Engineer: The target is a bacterial stress responsive protein: MLKHIVLWKIKNEFQGVPKYQLIQEFKEKLERLPELISDIIHLQVFVNFEGEGEQFCDICLFSIHADRDSLKRYDAHPEHQKVLSFAKNIVTERRVVDALS

The starting antibody Fv, numbered sequentially along each chain, is: VH: QVQLVQSGAEVVKPGASVKVSCKASGYDFTWYLIHWVRQAPGQGLEWIGSIDAGSGDTNYAQKFQGRATLTVDTSISTAYMELSRLRSDDTAVYYCTRLYTSGGSNTLVWGKGTTVTVSS VL: DIVMTQTPLSLSVTPGQPASISCKSSQSLNPYKVEDRFSWYLQKPGQSPQSLIYKLSNRASGVPDRFSGSGSGTDFTLKISRVEAEDVGVYYCGQRLNERITFGSGTKVEIK

This is the structural model for those sequences.
Amino acid sequence: MLKHIVLWKIKNEFQGVPKYQLIQEFKEKLERLPELISDIIHLQVFVNFEGEGEQFCDICLFSIHADRDSLKRYDAHPEHQKVLSFAKNIVTERRVVDALS
Amino acid sequence: QVQLVQSGAEVVKPGASVKVSCKASGYDFTWYLIHWVRQAPGQGLEWIGSIDAGSGDTNYAQKFQGRATLTVDTSISTAYMELSRLRSDDTAVYYCTRLYTSGGSNTLVWGKGTTVTVSS
Amino acid sequence: DIVMTQTPLSLSVTPGQPASISCKSSQSLNPYKVEDRFSWYLQKPGQSPQSLIYKLSNRASGVPDRFSGSGSGTDFTLKISRVEAEDVGVYYCGQRLNERITFGSGTKVEIK
């Protein structure tokens, strides 16, 4: 199986919405995906409890997919693209680890 | 607060059609599916289908394919379920429901149901 | 299509005694896939169904800790450690996958 790990940093504010609320909205949108995308075997979202300092990211996605082709289908899925369009407005940094196991 | 408000009870004749509405509030309507579920008297829950409120894409249980039609009107945040060629065994309470993820939850919010009675 | 079969179909319980409800799916799914998508619902008399357990074992808001969910593969269990009068109703297992919901056959719980 392929493990997909994504870390993001989030803006301090966007269109009057403070960071903590942007993080919660992003988390909620990500967490609806397992119902919609069968290529997701597992999905968890983690929020950094500290939220401060340059070494910290704000939110993490951990997902499991069957293989590289399944991950590609996930990436291309319209519901995933919808979340990416939301994220594009609020993300300042993105780091990814894809691991086979 | 998330709410789903359904239309009132219907009495219809065999062979006719019925259209039930589900008005959503308290969330961005286009981000979530609306599922339709029915329950005949004394029976269990039966999934009819779902509609993506944003794209209009639908999925139907095989039993209802060709008889059920799910639609949305995004301008008024309302989902519709139409069932055609009604029979007496279509008498049931019809529910709309959607996924609720706020606060880390992964549960369903349900409408109160619409009673449809098929009677000659 | 996945079929979910519950046993027993009805259960009459003396207050304060434990109860256990079994749900079996017709297909074995990846354990992680099931964990994210499996739920229990309770329908009290005259009410809409309500979520009881989500993601296999997590209690919905307001659900007492006497309710617990578990399972893997095709076999799932809801346990009530001490049944109370307010627990009367019909219990359904369910799984949400591929924009569909599969419901179990239902288990009616009554007080003796």

Analyst: Every structure and binding outcome here comes from computation rather than experiment.

Engineer: VH T30 hydrogen-bonds through its backbone to target K82, and VL N30 rests against target I41. Does VH T30A + VL N30Q improve binding?

Analyst: No, predicted binding is far worse. No reliable pose emerges, and neither swap can be blamed alone.

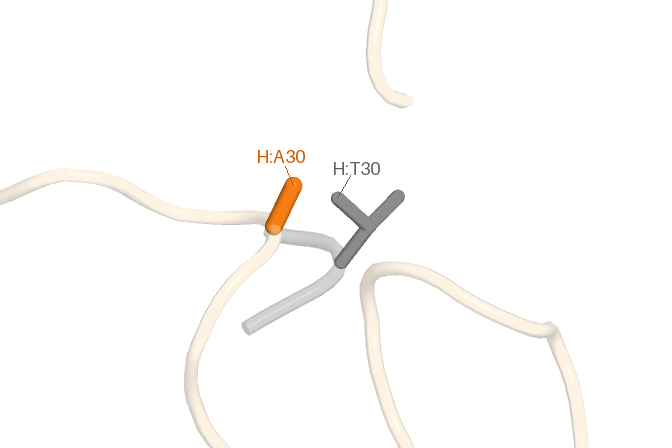
VH T30A, with no target residue near enough to draw; close-ups show old side chains gray, new ones orange and target residues blue. Dashes in these pictures mark polar contacts in a single prediction; the text counts only contacts that most of the models share.

Engineer: VL K33 hydrogen-bonds to the backbone of target S38 and I41, and leans on I41. Is binding lost with VL K33R?

Analyst: Yes, predicted binding declines sharply, leaving the pose uncertain. The charge is unchanged, so arginine's broader tip may be the obstacle.

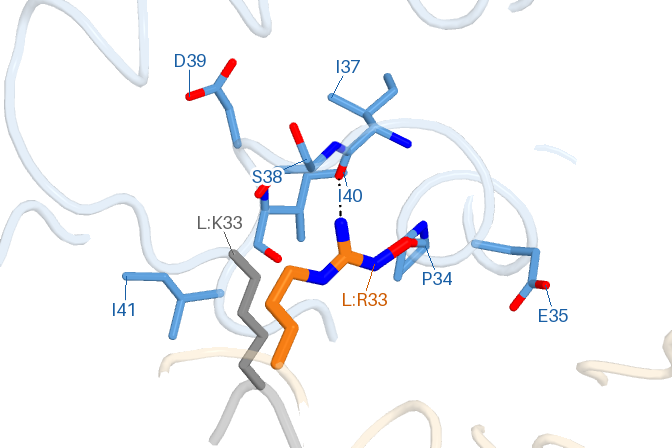
VL K33R with target S38, I40 and I41.

Engineer: VH L33 sits against target E35 and L36. VL E99 touches L36 and shares a backbone hydrogen bond with that E35. How does VH L33R + VL E99Y change affinity?

Analyst: Predicted affinity falls steeply, with no dependable pose. Two larger side chains may crowd target L36.

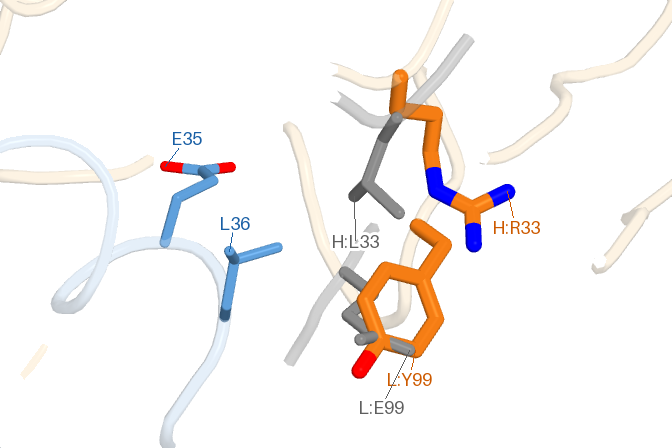
VH L33R + VL E99Y with target E35 and L36.

Engineer: VH W31 contacts target K29, R32, K82, V83 and F86, while VH G104 grazes target K27 and E31. Keep, cut or indifferent on VH W31F + G104P?

Analyst: Cut; modelled binding worsens greatly, and the pose is unresolved. The smaller ring may underfill its site, or proline may distort CDR-H3.

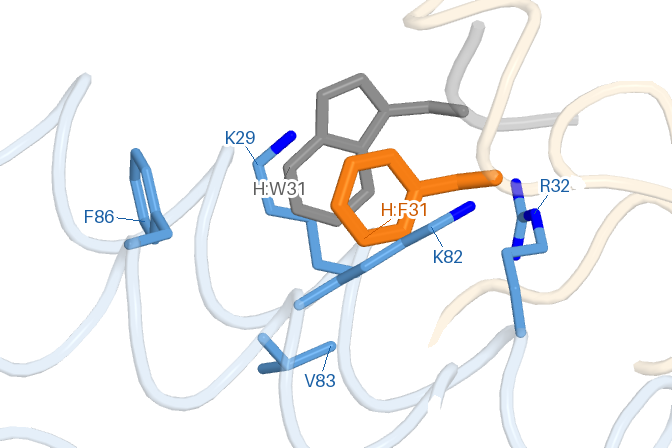
VH W31F with target K29, R32, K82, V83 and F86.

Engineer: VH L99, in CDR-H3, lies against target R32. Should VH L99G go into affinity maturation?

Analyst: No; it is predicted to undermine binding badly. There is no trustworthy pose, but glycine plausibly leaves a cavity and loosens the loop.

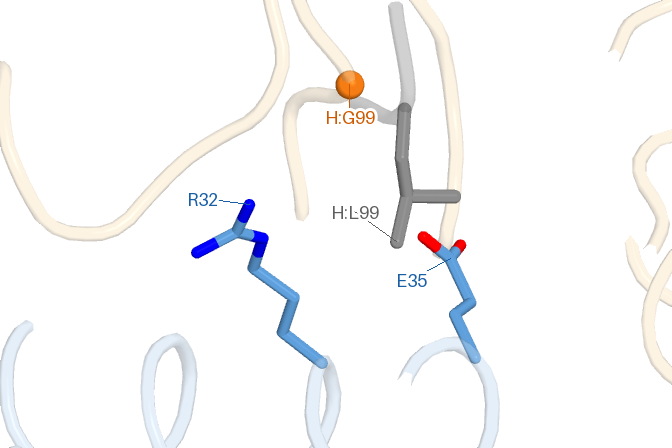
VH L99G with target R32 and E35.

Engineer: VH T107 has no lasting target contact, and VL E99 still meets target E35 and L36. Gain, loss or no change from VH T107V + VL E99K?

Analyst: A large predicted gain, making this the best design so far. VH V107 makes no steady contact either, while VL K99 stays against L36 without the backbone bond. Reversing the charge near target E35 and E79 may help, though neither swap is tested alone.

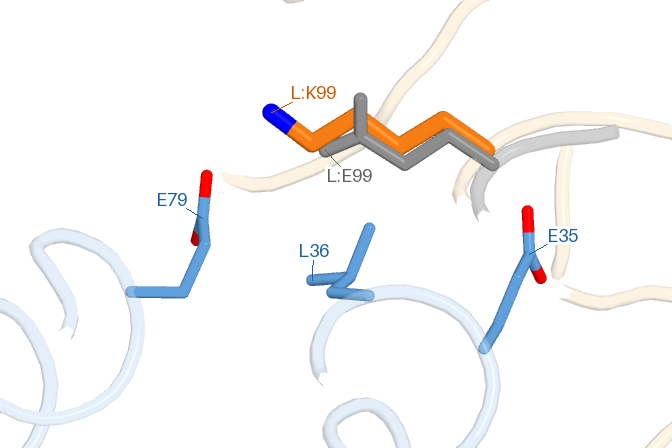
VL E99K with target E35, L36 and E79.

Engineer: VH T30 has its backbone bond to target K82, and VL R37 hydrogen-bonds to the backbone of target P34, I40 and I41. Does VH T30I + VL R37W bind better?

Analyst: No, it is predicted to bind far worse, without a settled pose. Tryptophan cannot reproduce arginine's fan of hydrogen bonds, though the VH swap may contribute.

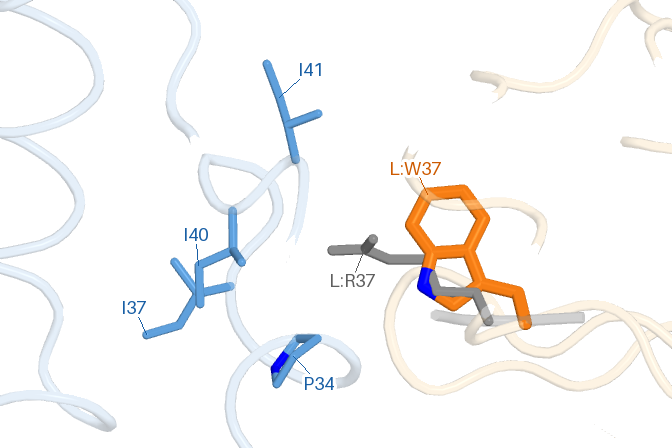
VL R37W with target P34, I40 and I41.

Engineer: VH D52, in CDR-H2, sits near target E79, another acid. Is binding lost with VH D52N?

Analyst: No, predicted binding improves, and this becomes the best design so far. Asparagine hydrogen-bonds to E79, apparently turning repulsion into attraction at similar size. The gain comes although VL Y32 loses target H42 and I64, and VL R96 loses a salt bridge to target E35.

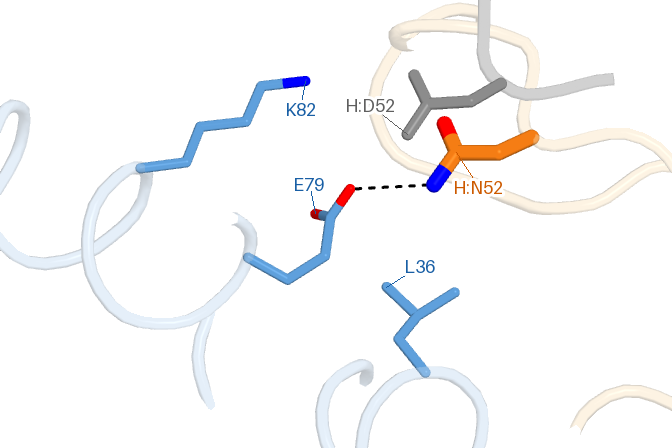
VH D52N with target L36, E79 and K82.

Engineer: VH L99 now rests on target E35. Describe the change in affinity from VH L99F.

Analyst: Predicted affinity falls. Phenylalanine still touches E35, and VL Y32 regains target H42 and I64, so the contacts don't explain the drop. The ring may fit less well than leucine.

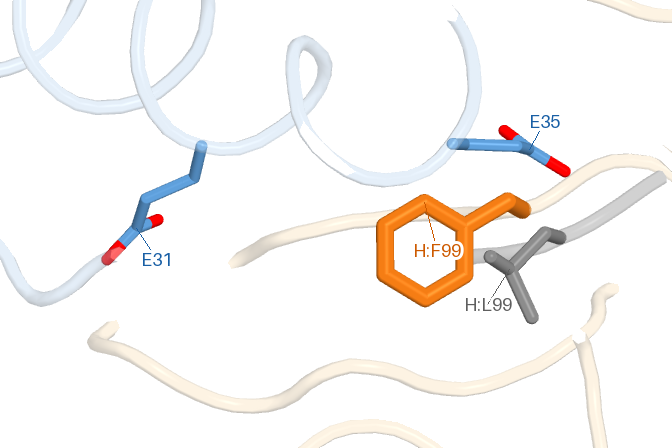
VH L99F with target E31 and E35.

Engineer: VH T101 touches target E31, and VL Y32 only brushes target I41. Your call on VH T101R + VL Y32E?

Analyst: Cut; computed binding is much worse. The arginine bonds to E31's backbone and the glutamate contacts I41. However, VL D36 loses its hydrogen bond to target H42, and VL R37 loses those to target I40 and I41, which may outweigh the additions.

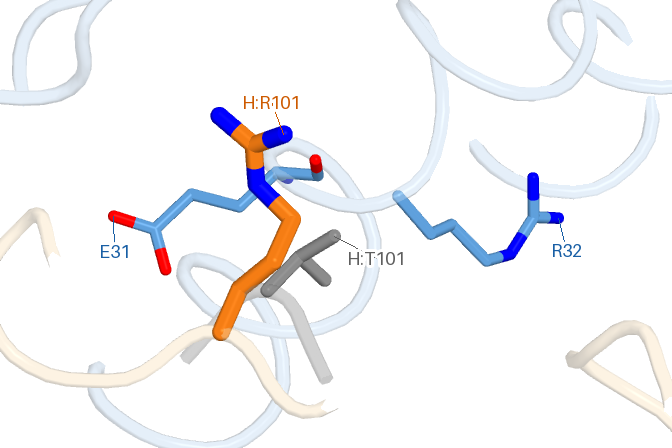
VH T101R with target E31 and R32.

Engineer: VH W31 nestles among target K29, R32, K82 and V83, and VH L33 covers target E35 and L36. Should VH W31E + L33R go forward?

Analyst: No; it is expected to weaken binding severely. The glutamate forms salt bridges with K29 and R32, but the pose shifts. Both residues give up nonpolar contacts, VH T30 loses target K82, and VL K99 loses target L36. Charge pairing seems a poor substitute for that packing.

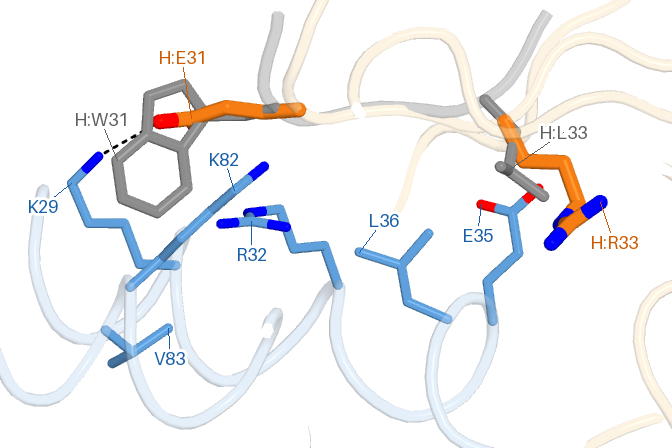
VH W31E + L33R with target K29, R32, E35, L36, K82 and V83.

Engineer: Back to VH L99, against target E35. Gain, loss or no change from VH L99K?

Analyst: A large predicted loss. Lysine keeps that contact and bonds to target E31's backbone, but forms no salt bridge. With glycine and phenylalanine also faring worse, the site seems to favor a medium-sized nonpolar side chain.

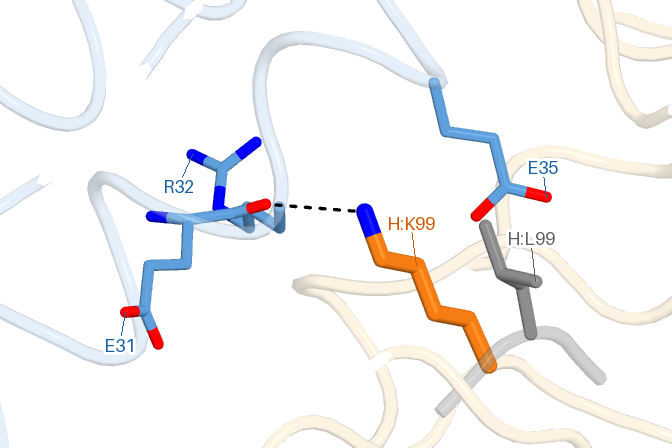
VH L99K with target E31, R32 and E35.

Engineer: VH N52 hydrogen-bonds to target E79. Does VH N52R strengthen binding?

Analyst: No, modelled binding drops sharply. Arginine forms a salt bridge with E79 and touches target L36, but also approaches the positive target R32. A short neutral residue probably suits this spot because either charge meets repulsion.

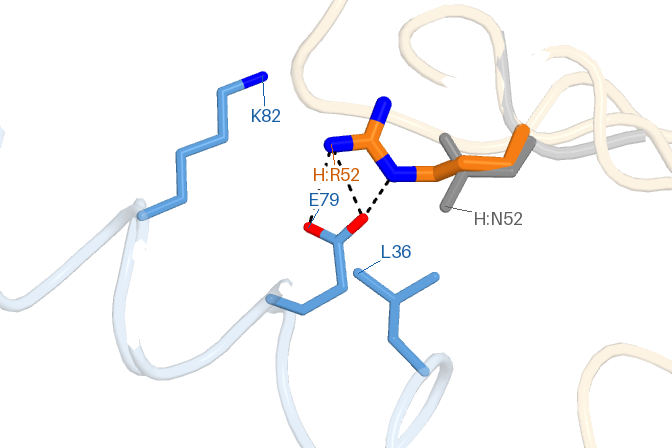
VH N52R with target L36, E79 and K82.

Engineer: Neither VL E35 in CDR-L1 nor VL R96 in CDR-L3 currently holds a steady target contact. Is binding lost with VL E35K + R96Q?

Analyst: No, predicted binding rises, and this is now the best design so far. Neither new residue engages the target steadily, but VH T101 gains a bond to target E31's backbone, and VL Y32 regains target H42 and I64. The effect looks indirect, perhaps through loop positioning, and cannot be assigned to either swap.

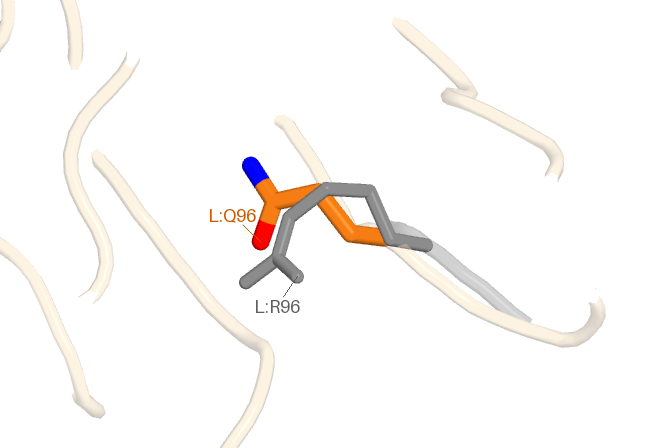
VL R96Q, with no target residue near enough to draw.

Engineer: VH T101 has that bond to target E31, and VL Y32 contacts target M1, I41, H42 and I64. What does VH T101Y + VL Y32F do to affinity?

Analyst: Predicted affinity holds about steady, so the candidate is not carried forward. The new tyrosine lies against target E31 and R32 and hydrogen-bonds to target E35, while the phenylalanine keeps only M1. Gains and losses may cancel.

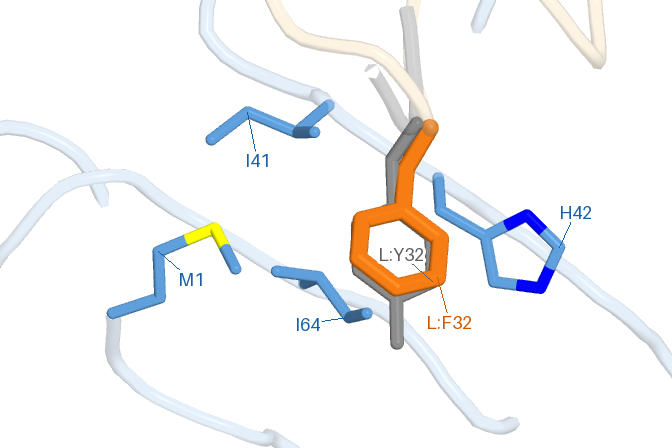
VL Y32F with target M1, I41, H42 and I64.

Engineer: VL K33 still bonds to target S38's backbone and touches target I41. Keep, cut or indifferent on VL K33Y?

Analyst: Indifferent; computed binding is roughly flat, so lysine stays. Tyrosine trades the hydrogen bond for packing across target I40 and I41. Charge thus seems dispensable here, and bulk alone cannot explain arginine's result in the earlier design.

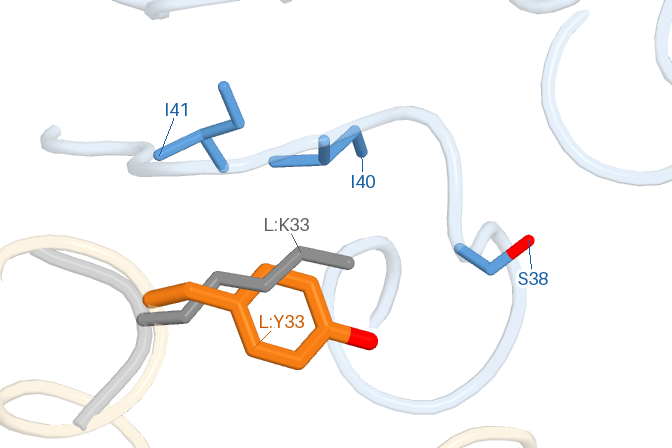
VL K33Y with target S38, I40 and I41.

Engineer: VH Y32 lies against target R32, and VH S102 against target E28. Should VH Y32Q + S102N go into maturation?

Analyst: No; it is predicted to weaken binding. Asparagine keeps E28, but glutamine hardly reaches R32. VH W31 also loses R32, VH D28 its salt bridge to target K29, and VH T101 its bond to target E31. The aromatic ring may brace this region, though the swaps are not separated.

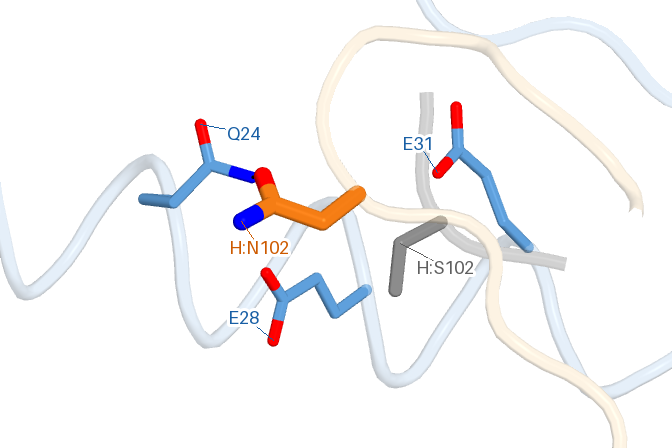
VH S102N with target Q24, E28 and E31.

Engineer: Which design comes out best overall?

Analyst: The one carrying VH D52N + T107V and VL E35K + R96Q + E99K. It has a confidently modelled interface and far better predicted binding than the start: VH: QVQLVQSGAEVVKPGASVKVSCKASGYDFTWYLIHWVRQAPGQGLEWIGSINAGSGDTNYAQKFQGRATLTVDTSISTAYMELSRLRSDDTAVYYCTRLYTSGGSNVLVWGKGTTVTVSS VL: DIVMTQTPLSLSVTPGQPASISCKSSQSLNPYKVKDRFSWYLQKPGQSPQSLIYKLSNRASGVPDRFSGSGSGTDFTLKISRVEAEDVGVYYCGQQLNKRITFGSGTKVEIK

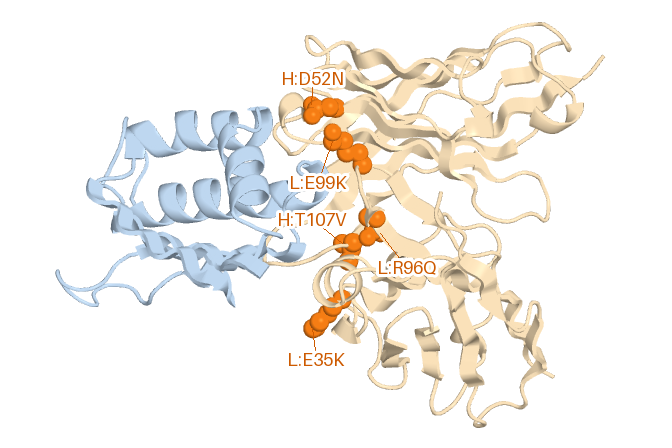
The final complex, with the target pale blue, the binder pale orange and changed side chains as orange spheres.

Engineer: What does this target want from a binder?

Analyst: The predictions favor large aromatics at VH W31 and Y32 against target R32 and its surroundings, and leucines at VH L33 and L99 against target E35, with L33 also covering L36. They favor short, neutral VH N52 facing target E79, and lysine at VL 99 beside L36, though that evidence comes from a paired swap.

Hydrogen bonds complete the modelled interface: VH H35 to target E35, VH T101, G103 and G104 to target E31, VL D36 to target H42, and VL R37 to the backbone of target I40 and I41. VL 33 accepts lysine or tyrosine.

The predictions argue against arginine at VL 33 or VH 52, an acid facing target E79, and glycine, phenylalanine or lysine at VH 99. They also discourage trading nonpolar packing for salt bridges, since an added charge pair can accompany much weaker predicted binding.